The binder covers a mostly helical surface of a tail assembly chaperone, where two stretches of the chain lie side by side and present a mix of nonpolar, polar and charged groups. The binder is a nanobody of 117 residues that meets this surface with its loops CDR1, CDR2 and CDR3.

Target sequence: MTNILTFDDLMAEVEETYKAIPFQGPTGEVFNLRALVLLPRHERKAILDAVKIVNDGESDADSQEDAIDAVLLAVADNANGFSAVLDALPLAAKAKLIKAWSEATQAPEA

Starting nanobody: QVQLVESGGGLVQAGGSLRLSCAASGINFDLLIAAWYRQDPGKQRALVARITGLDRTNYDDSVKGRFTISRDNAKNTVHLQMNSLKPEDTAVYYCNAYFPAALLSYWGQGTQVTVSS

Predicted structure:
């Protein structure tokens, strides 16, 4: 037994620390909404831009909804299937979902 | 541009009450975690009260039962009702808004609360 830190051990540890949040859609399919810190850098940057629009006090409701959809689609593990789920949700439900996702997948504090 | 502006601080006698307000512009509180922190001279800011986007609240043990945090999304404000104030509550109080998944955090300039015996 060695004390070497392997790539697989490191990834298993971070994935256990930053667990995705499961959401069951209307057909019973489960979509995993991933923590932002586990996404590729360029996807993470685009999502951060959308998050700013989500929280922008000067965005209209349509722009806010588009930004919420963009964030949720980017973090879902099956974006094509999840797009249909989002089409069936009203804005109020999407707002609740992104709050739950954000609070459950919060980044670590120092 | 984002601004959080605190108001409602001041000087009050022990046993009295104050209501702190935090008005936001440039962001909406309804999707964020909002909090009140206090800072004593030479110390780090310490959490006093927090309200999440799903309206769950948490309080420091020293203020439970005396302080109440609340959110008014229609006015884009967060409040801290401070009852049964003690000299130990004397500090600068800061409003904070936070989007946890993205580590986006905003701070107000602070408001002084002074409780005399």
């Amino acid at each position: 037994m060695t004390n070497i830190l392997t790539f697989d051990d490191l990834m298993a540890e971070v994935e256990e620390t930053y667990k995705a949040i499961p959401f069951q859609g209307p057909t019973g399919e489960v979509f995993n909404l991933r923590a932002l810190v586990l996404l590729p850098r360029h996807e993470r940057k685009a999502i951060l831009d959308a998050v700013k629009i989500v929280n922008d006090g000067e965005s209209d409701a349509d722009s806010q909804e588009d930004a919420i959809d963009a964030v949720l689609l980017a973090v879902a593990d099956n974006a094509n299937g999840f797009s249909a789920v989002l089409d069936a949700l009203p804005l109020a439900a999407k707002a609740k979902l992104i709050k739950a996702w954000s609070e459950a997948t919060q980044a670590p504090e120092a | 541009q984002v601004q959080l502006v605190e108001s409602g601080g001041g000087l009050v006698q022990a046993g009295g009450s104050l209501r702190l307000s935090c008005a936001a512009s440039g962001i909406n509180f309804d999707l964020l975690i909002a909090a009140w922190y206090r800072q004593d001279p030479g110390k780090q800011r310490a959490l006093v009260a927090r309200i999440t986007g799903l309206d769950r609240t948490n309080y420091d043990d020293s203020v439970k039962g005396r302080f109440t945090i609340s959110r008014d999304n229609a006015k884009n404000t967060v409040h801290l009702q401070m009852n049964s104030l003690k000299p130990e509550d004397t500090a600068v109080y800061y409003c904070n808004a936070y989007f946890p998944a993205a580590l986006l955090s905003y701070w107000g300039q602070g408001t002084q609360v002074t409780v005399s015996s």

Residues are numbered sequentially along each chain, not by an antibody scheme, and every replacement is in the binder. All structures and outcomes here reflect how a predictive model sees the interface, and none is a laboratory measurement.

## Trial 1

Problem: CDR2's G53 hydrogen-bonds through its backbone to target K99 and E103, while CDR3's A102 grazes target L36, L48 and V51. What do G53T and A102L do to the starting design?

Solution: The pair is computed to be strongly unfavorable, with no reliable binding pose. A side chain at 53 may crowd the close backbone approach, though leucine at 102 could also be responsible.

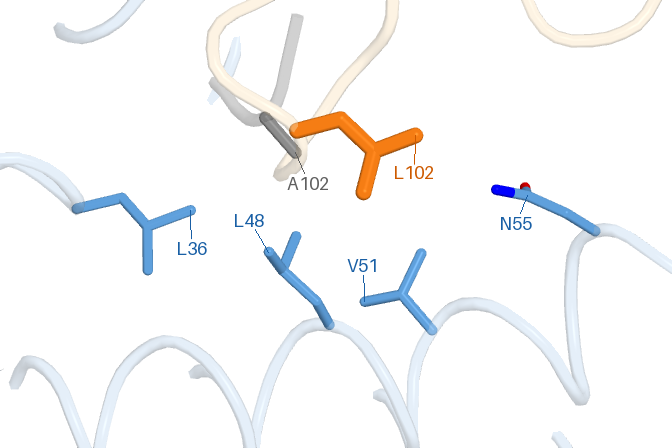
A102L near target L36, L48, V51 and N55, with the old side chain gray, the new one orange and target residues blue. Each close-up shows one of several predicted models, with close polar atoms joined by dashes; the discussion ignores those that don't recur across predictions.

## Trial 2

Problem: CDR1's G26 shares a backbone hydrogen bond with target G57, and CDR2's L54 rests against target K96, K99, A100 and E103. How do G26N and L54H fare?

Solution: They come out far behind in the prediction, and the binder cannot be placed confidently. Histidine may suit the lysines' hydrocarbon stems less well than leucine, or the loop may need glycine's flexibility.

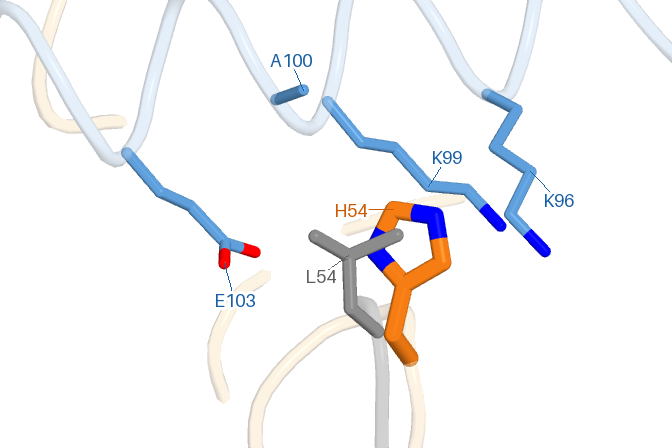
L54H overlaid on the earlier pose, beside target K96, K99, A100 and E103.

## Trial 3

Problem: G26 and N28 in CDR1 bond to the backbone of target G57 and N55, respectively. CDR3's P100 lies against target S102, E103 and Q106 and bonds to the A107 backbone. What follows from G26H, N28L and P100H?

Solution: This variant greatly underperforms in silico and has no dependable pose. All three positions supply backbone bonds, so altered loop shape is a plausible cause.

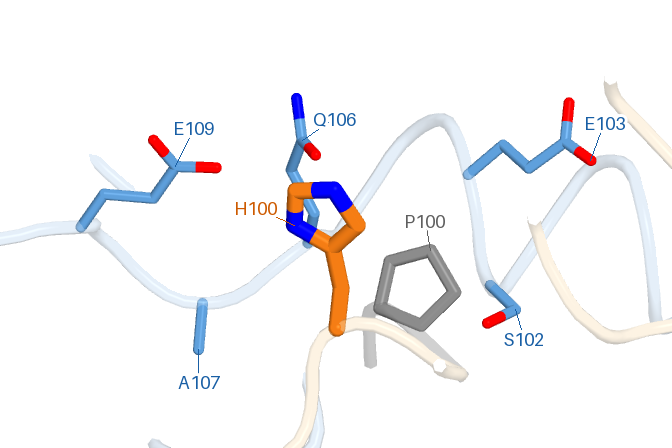
P100H overlaid on the earlier pose, near target S102, E103, Q106 and A107.

## Trial 4

Problem: Beside G26 and its bond to target G57, binder I27 only brushes target N55 and G57. What happens with G26R and I27R?

Solution: The replacements are predicted to weaken binding sharply, leaving the pose uncertain. Although target D56 and E58 are acidic, two long, charged side chains may disrupt CDR1 more than any attraction repays.

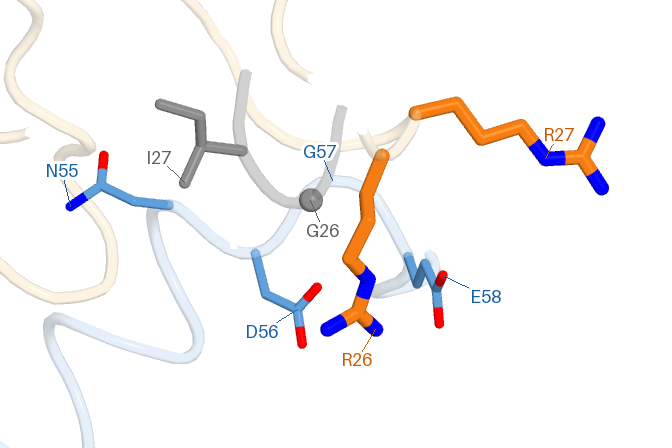
G26R and I27R overlaid on the earlier pose, beside target N55, D56, G57 and E58.

## Trial 5

Problem: Binder G53 bonds to target K99 and E103, P100 sits on the helix around target S102, and CDR3's L103 touches target A107. What is the effect of G53D, P100Q and L103R?

Solution: The combination falls far behind in the prediction, without a trustworthy pose. Aspartate could repel target E103, and losing proline could loosen CDR3, but neither effect is isolated. The starting design remains the best design so far.

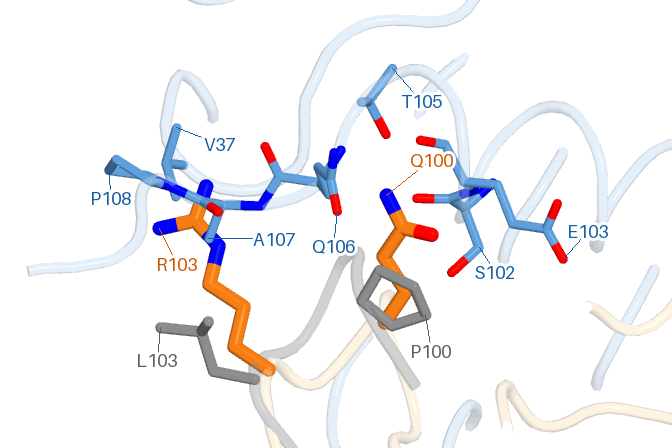
P100Q and L103R overlaid on the earlier pose, near target S102, E103, Q106 and A107.

## Trial 6

Problem: In CDR1, L31 contacts target V54 and K99, and L32 contacts target N55. How do L31M and L32F compare?

Solution: They are computed to be highly favorable, and both are carried forward. Each keeps its old partners, while binder G26 loses its bond to target G57 and binder T52 and L54 ease off target E103. A snugger fit is possible, but the contacts do not explain the gain.

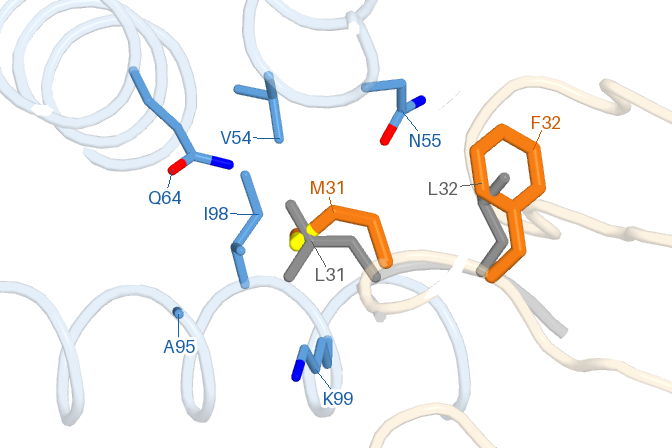
L31M and L32F beside target V54, N55 and K99.

## Trial 7

Problem: Binder G26 now skims target N55, D56 and G57, D30 in CDR1 forms a salt bridge with target K99, and A102 grazes target L48 and V51. What comes of G26L, D30E and A102V?

Solution: Predicted binding weakens greatly, and no convincing pose emerges. Glutamate keeps the charge but may misplace it with its longer reach, and the loss of glycine is again a suspect.

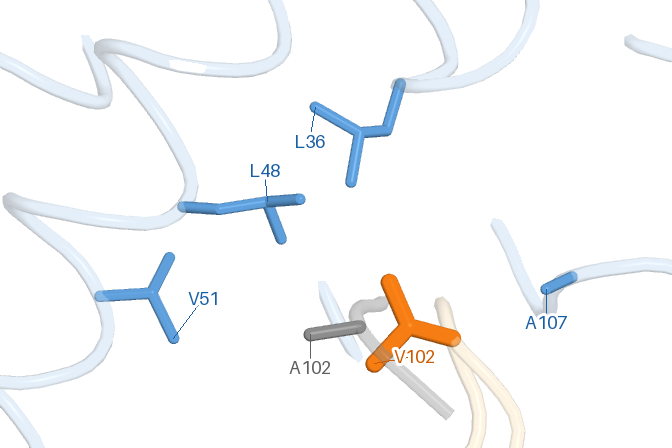
A102V overlaid on the earlier pose, near target L36, L48 and V51.

## Trial 8

Problem: Binder M31 contacts target V54 and K99, CDR2's T52 hardly reaches target E103, and L103 has no steady partner. What do M31F, T52S and L103Q bring?

Solution: The trio outperforms the best design so far in silico and is kept. F31 nestles among target V54, Q64, I68, A95, I98 and K99, whereas S52 and Q103 only brush target E103 and Q106, respectively. The ring filling a largely nonpolar pocket is the likeliest reason, though it is not tested alone.

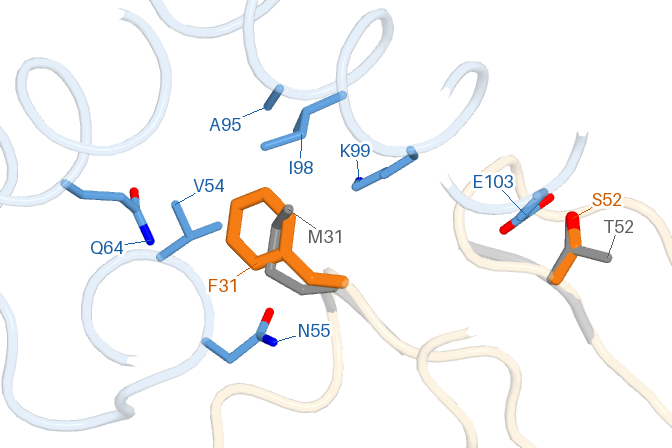
M31F and T52S with target V54, Q64, A95, I98, K99 and E103.

## Trial 9

Problem: Binder D30 pairs with target K99, and F31 occupies the pocket beside target V54 and I98. Where do D30W and F31D lead?

Solution: The outcome is computed to be very unfavorable, with no reliable pose. Tryptophan cannot form the salt bridge, and burying aspartate among nonpolar side chains is probably costly.

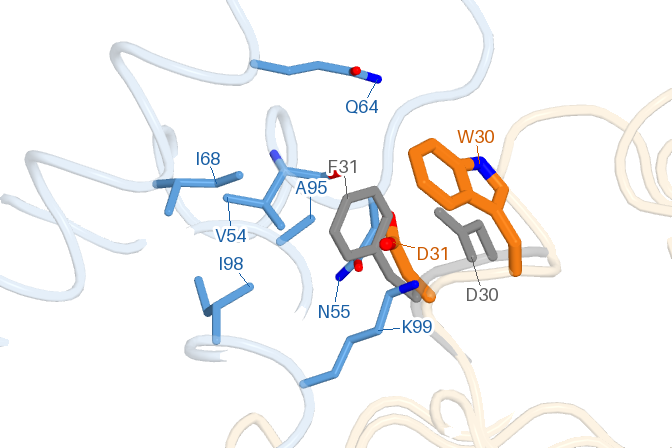
D30W and F31D near target V54, I68, I98 and K99.

## Trial 10

Problem: Binder G26 lightly touches target N55, D56 and G57, while F31 reaches pocket residues including target I68 and A95. How does the design respond to G26Q and F31V?

Solution: It underperforms badly in silico, and its placement is uncertain. Valine is nonpolar but may be too short for the pocket. Every variant lacking G26 has also fared poorly, so the blame cannot be assigned.

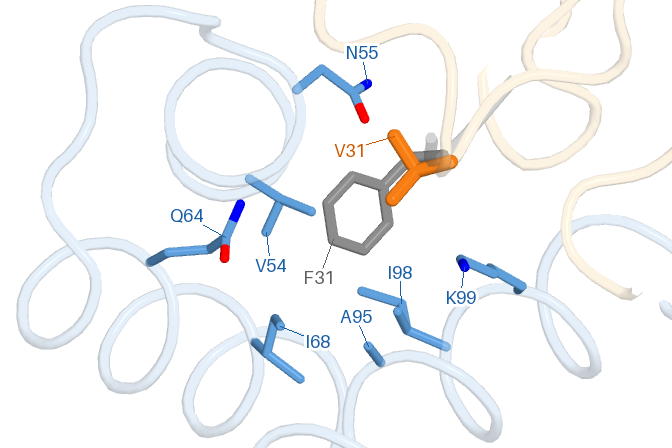
F31V overlaid on the earlier pose, among target V54, I68, A95 and I98.

## Trial 11

Problem: Binder F31 sits in its pocket, and L54 leans on target K96, K99 and A100. What results from F31N and L54P?

Solution: A large loss of binding is predicted, again without a dependable pose. Asparagine is small and polar for this pocket, and proline may distort CDR2 next to the backbone bonds of G53.

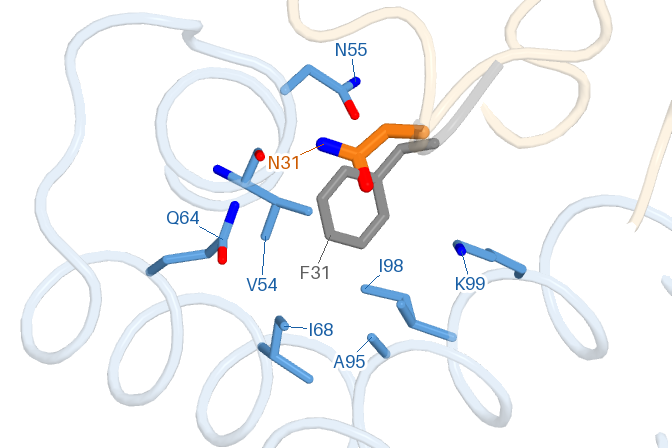
F31N overlaid on the earlier pose, among target V54, I68, A95 and I98.

## Trial 12

Problem: In CDR3, Y98 rests on target P108, and A102 grazes target L48 and V51. What do Y98K and A102V change?

Solution: The variant comes out about level in the prediction and is not kept. Binder K98 only brushes target E109, while V102 settles against target L36, L48 and V51, so a loss and a gain may cancel. Valine's tolerance here points toward G26L or D30E as the cause in trial 7.

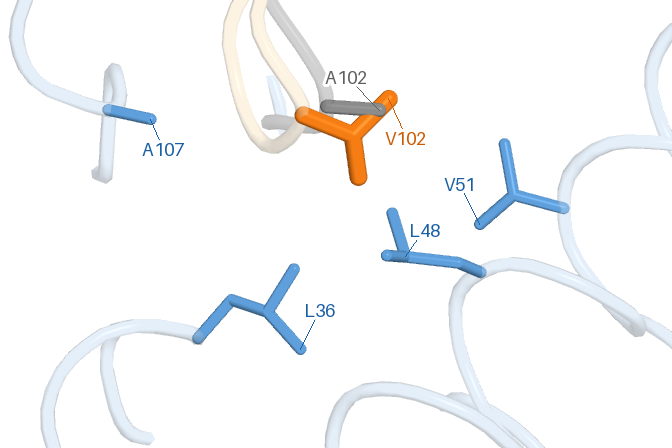
A102V beside target L36, L48 and V51.

## Trial 13

Problem: CDR3's F99 lies against target V51, N55 and S102, and binder Q103 skims target Q106. What is the effect of F99V and Q103H?

Solution: Together they are predicted to weaken binding markedly. H103 reaches target A107, but V99 scarcely meets the target, and binder P100 and F31 also lose contacts. The large ring at 99 probably helps seat the surrounding interface.

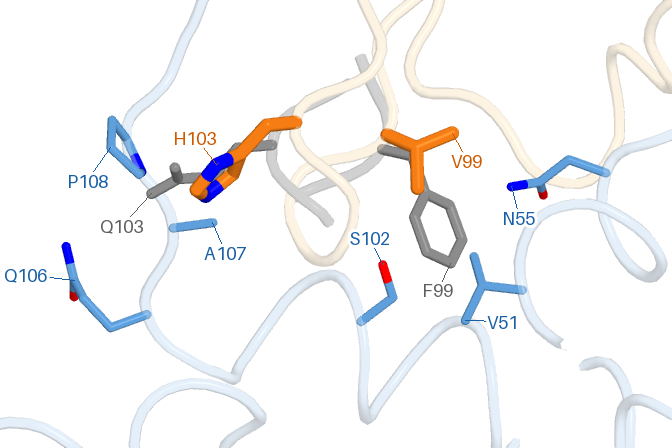
F99V and Q103H near target V51, N55, S102, Q106 and A107.

## Trial 14

Problem: Binder F32 contacts target N55. CDR3's A101 touches target W101 and S102, bonding to the latter through its backbone. How do F32H and A101I fare?

Solution: They come out ahead in the prediction, and both are retained. H32 adds a hydrogen bond to target N55, while I101 contacts target V51, V54, I98 and W101 and shifts its backbone bond to Q106. Binder S52 and Y98 also gain hydrogen bonds. Matching a polar ring to an amide and a larger nonpolar group to a hydrophobic patch may both help.

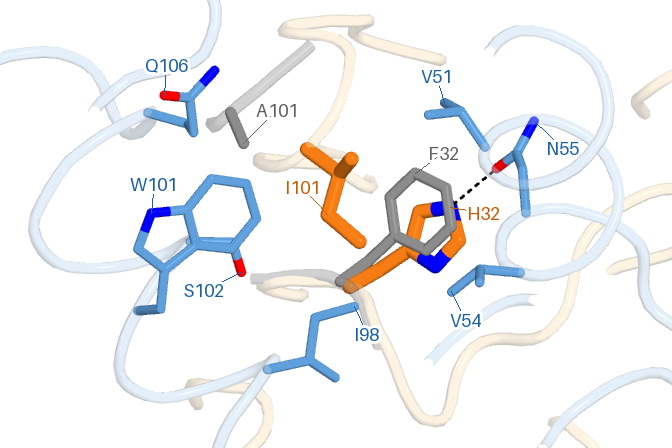
F32H and A101I with target V51, V54, N55, I98 and W101.

## Trial 15

Problem: Binder N28 shares a backbone bond with target N55, and CDR1's I33 rests on target E103. What happens with N28F and I33S?

Solution: The computed effect is strongly unfavorable, and no pose is well supported. Phenylalanine may fit poorly by the polar target loop, while serine likely gives up isoleucine's packing.

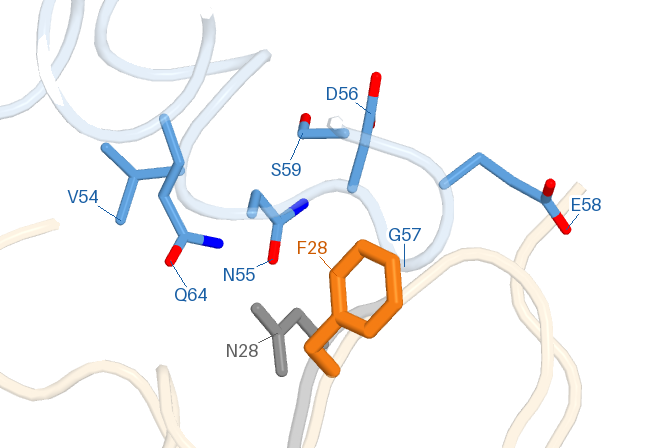
N28F overlaid on the earlier pose, near target N55, D56, G57 and Q64.

## Trial 16

Problem: Binder N28 bonds to the backbone of target N55, and F99 covers target V51, V54 and N55. What follows from N28D and F99N?

Solution: This pair underperforms in silico. D28 loses the backbone bond, and N99 gains a hydrogen bond to target N55 but leaves both valines. The new bond apparently cannot repay these losses, and aspartate may also be unwelcome near target D56.

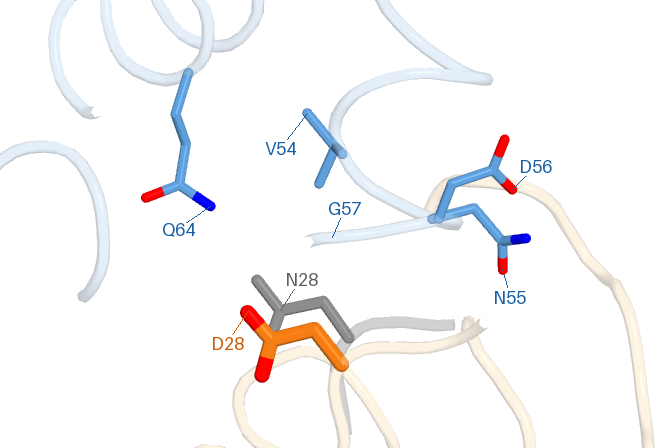
N28D beside target N55, D56, G57 and Q64.

## Trial 17

Problem: Binder I27 brushes target N55, D56 and G57, and CDR3's Y106 hydrogen-bonds to target N55. What do I27L and Y106N do?

Solution: Predicted binding is essentially unchanged, and neither is adopted. L27 stays peripheral, N106 has no steady partner, and binder H32 loses its packing against target N55. The tyrosine's bond therefore seems dispensable.

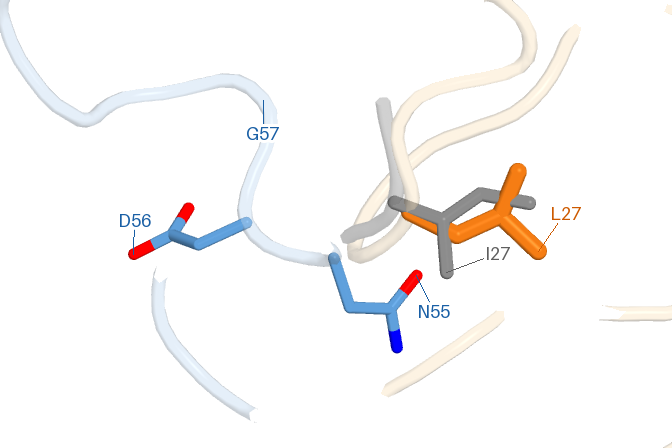
I27L beside target N55, D56 and G57.

## What the target wants

The best design overall comes from trial 14 and carries L31F, L32H, T52S, A101I and L103Q. It is far ahead of the start in the prediction, with a confidently modelled interface.

Final nanobody: QVQLVESGGGLVQAGGSLRLSCAASGINFDFHIAAWYRQDPGKQRALVARISGLDRTNYDDSVKGRFTISRDNAKNTVHLQMNSLKPEDTAVYYCNAYFPIAQLSYWGQGTQVTVSS

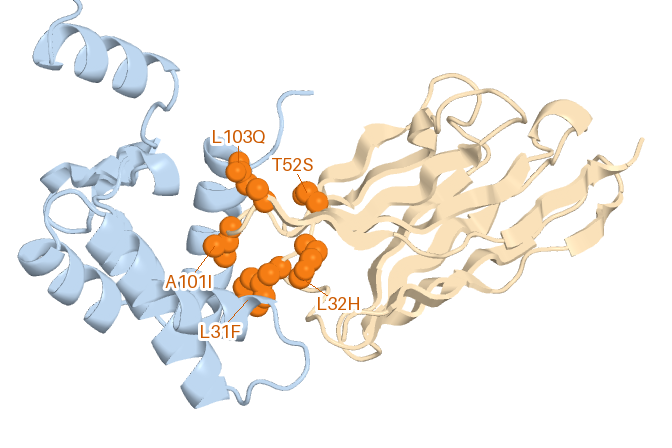
The final complex, with the target pale blue, the binder pale orange and side chains that differ from the start as orange spheres.

The predictions favor large nonpolar side chains at the center: binder F31 in the pocket of target V54, I68, A95, I98 and K99, binder F99 over target V51 and V54, and binder I101 against those valines and target I98 and W101. Around them, they favor polar partners: binder H32 and the N28 backbone for target N55, binder D30 for target K99, and binder S52 for target E103. Binder G53 allows a close backbone approach, while I33, L54 and P100 add packing along the same target helix.

The predictions argue against small or polar residues at binder positions 31 and 99, and against replacing G26, N28, D30, G53, L54 or P100. Binder positions 27, 98, 102 and 106 appear to tolerate some change. Because every trial combines replacements, each preference for a single position remains an inference.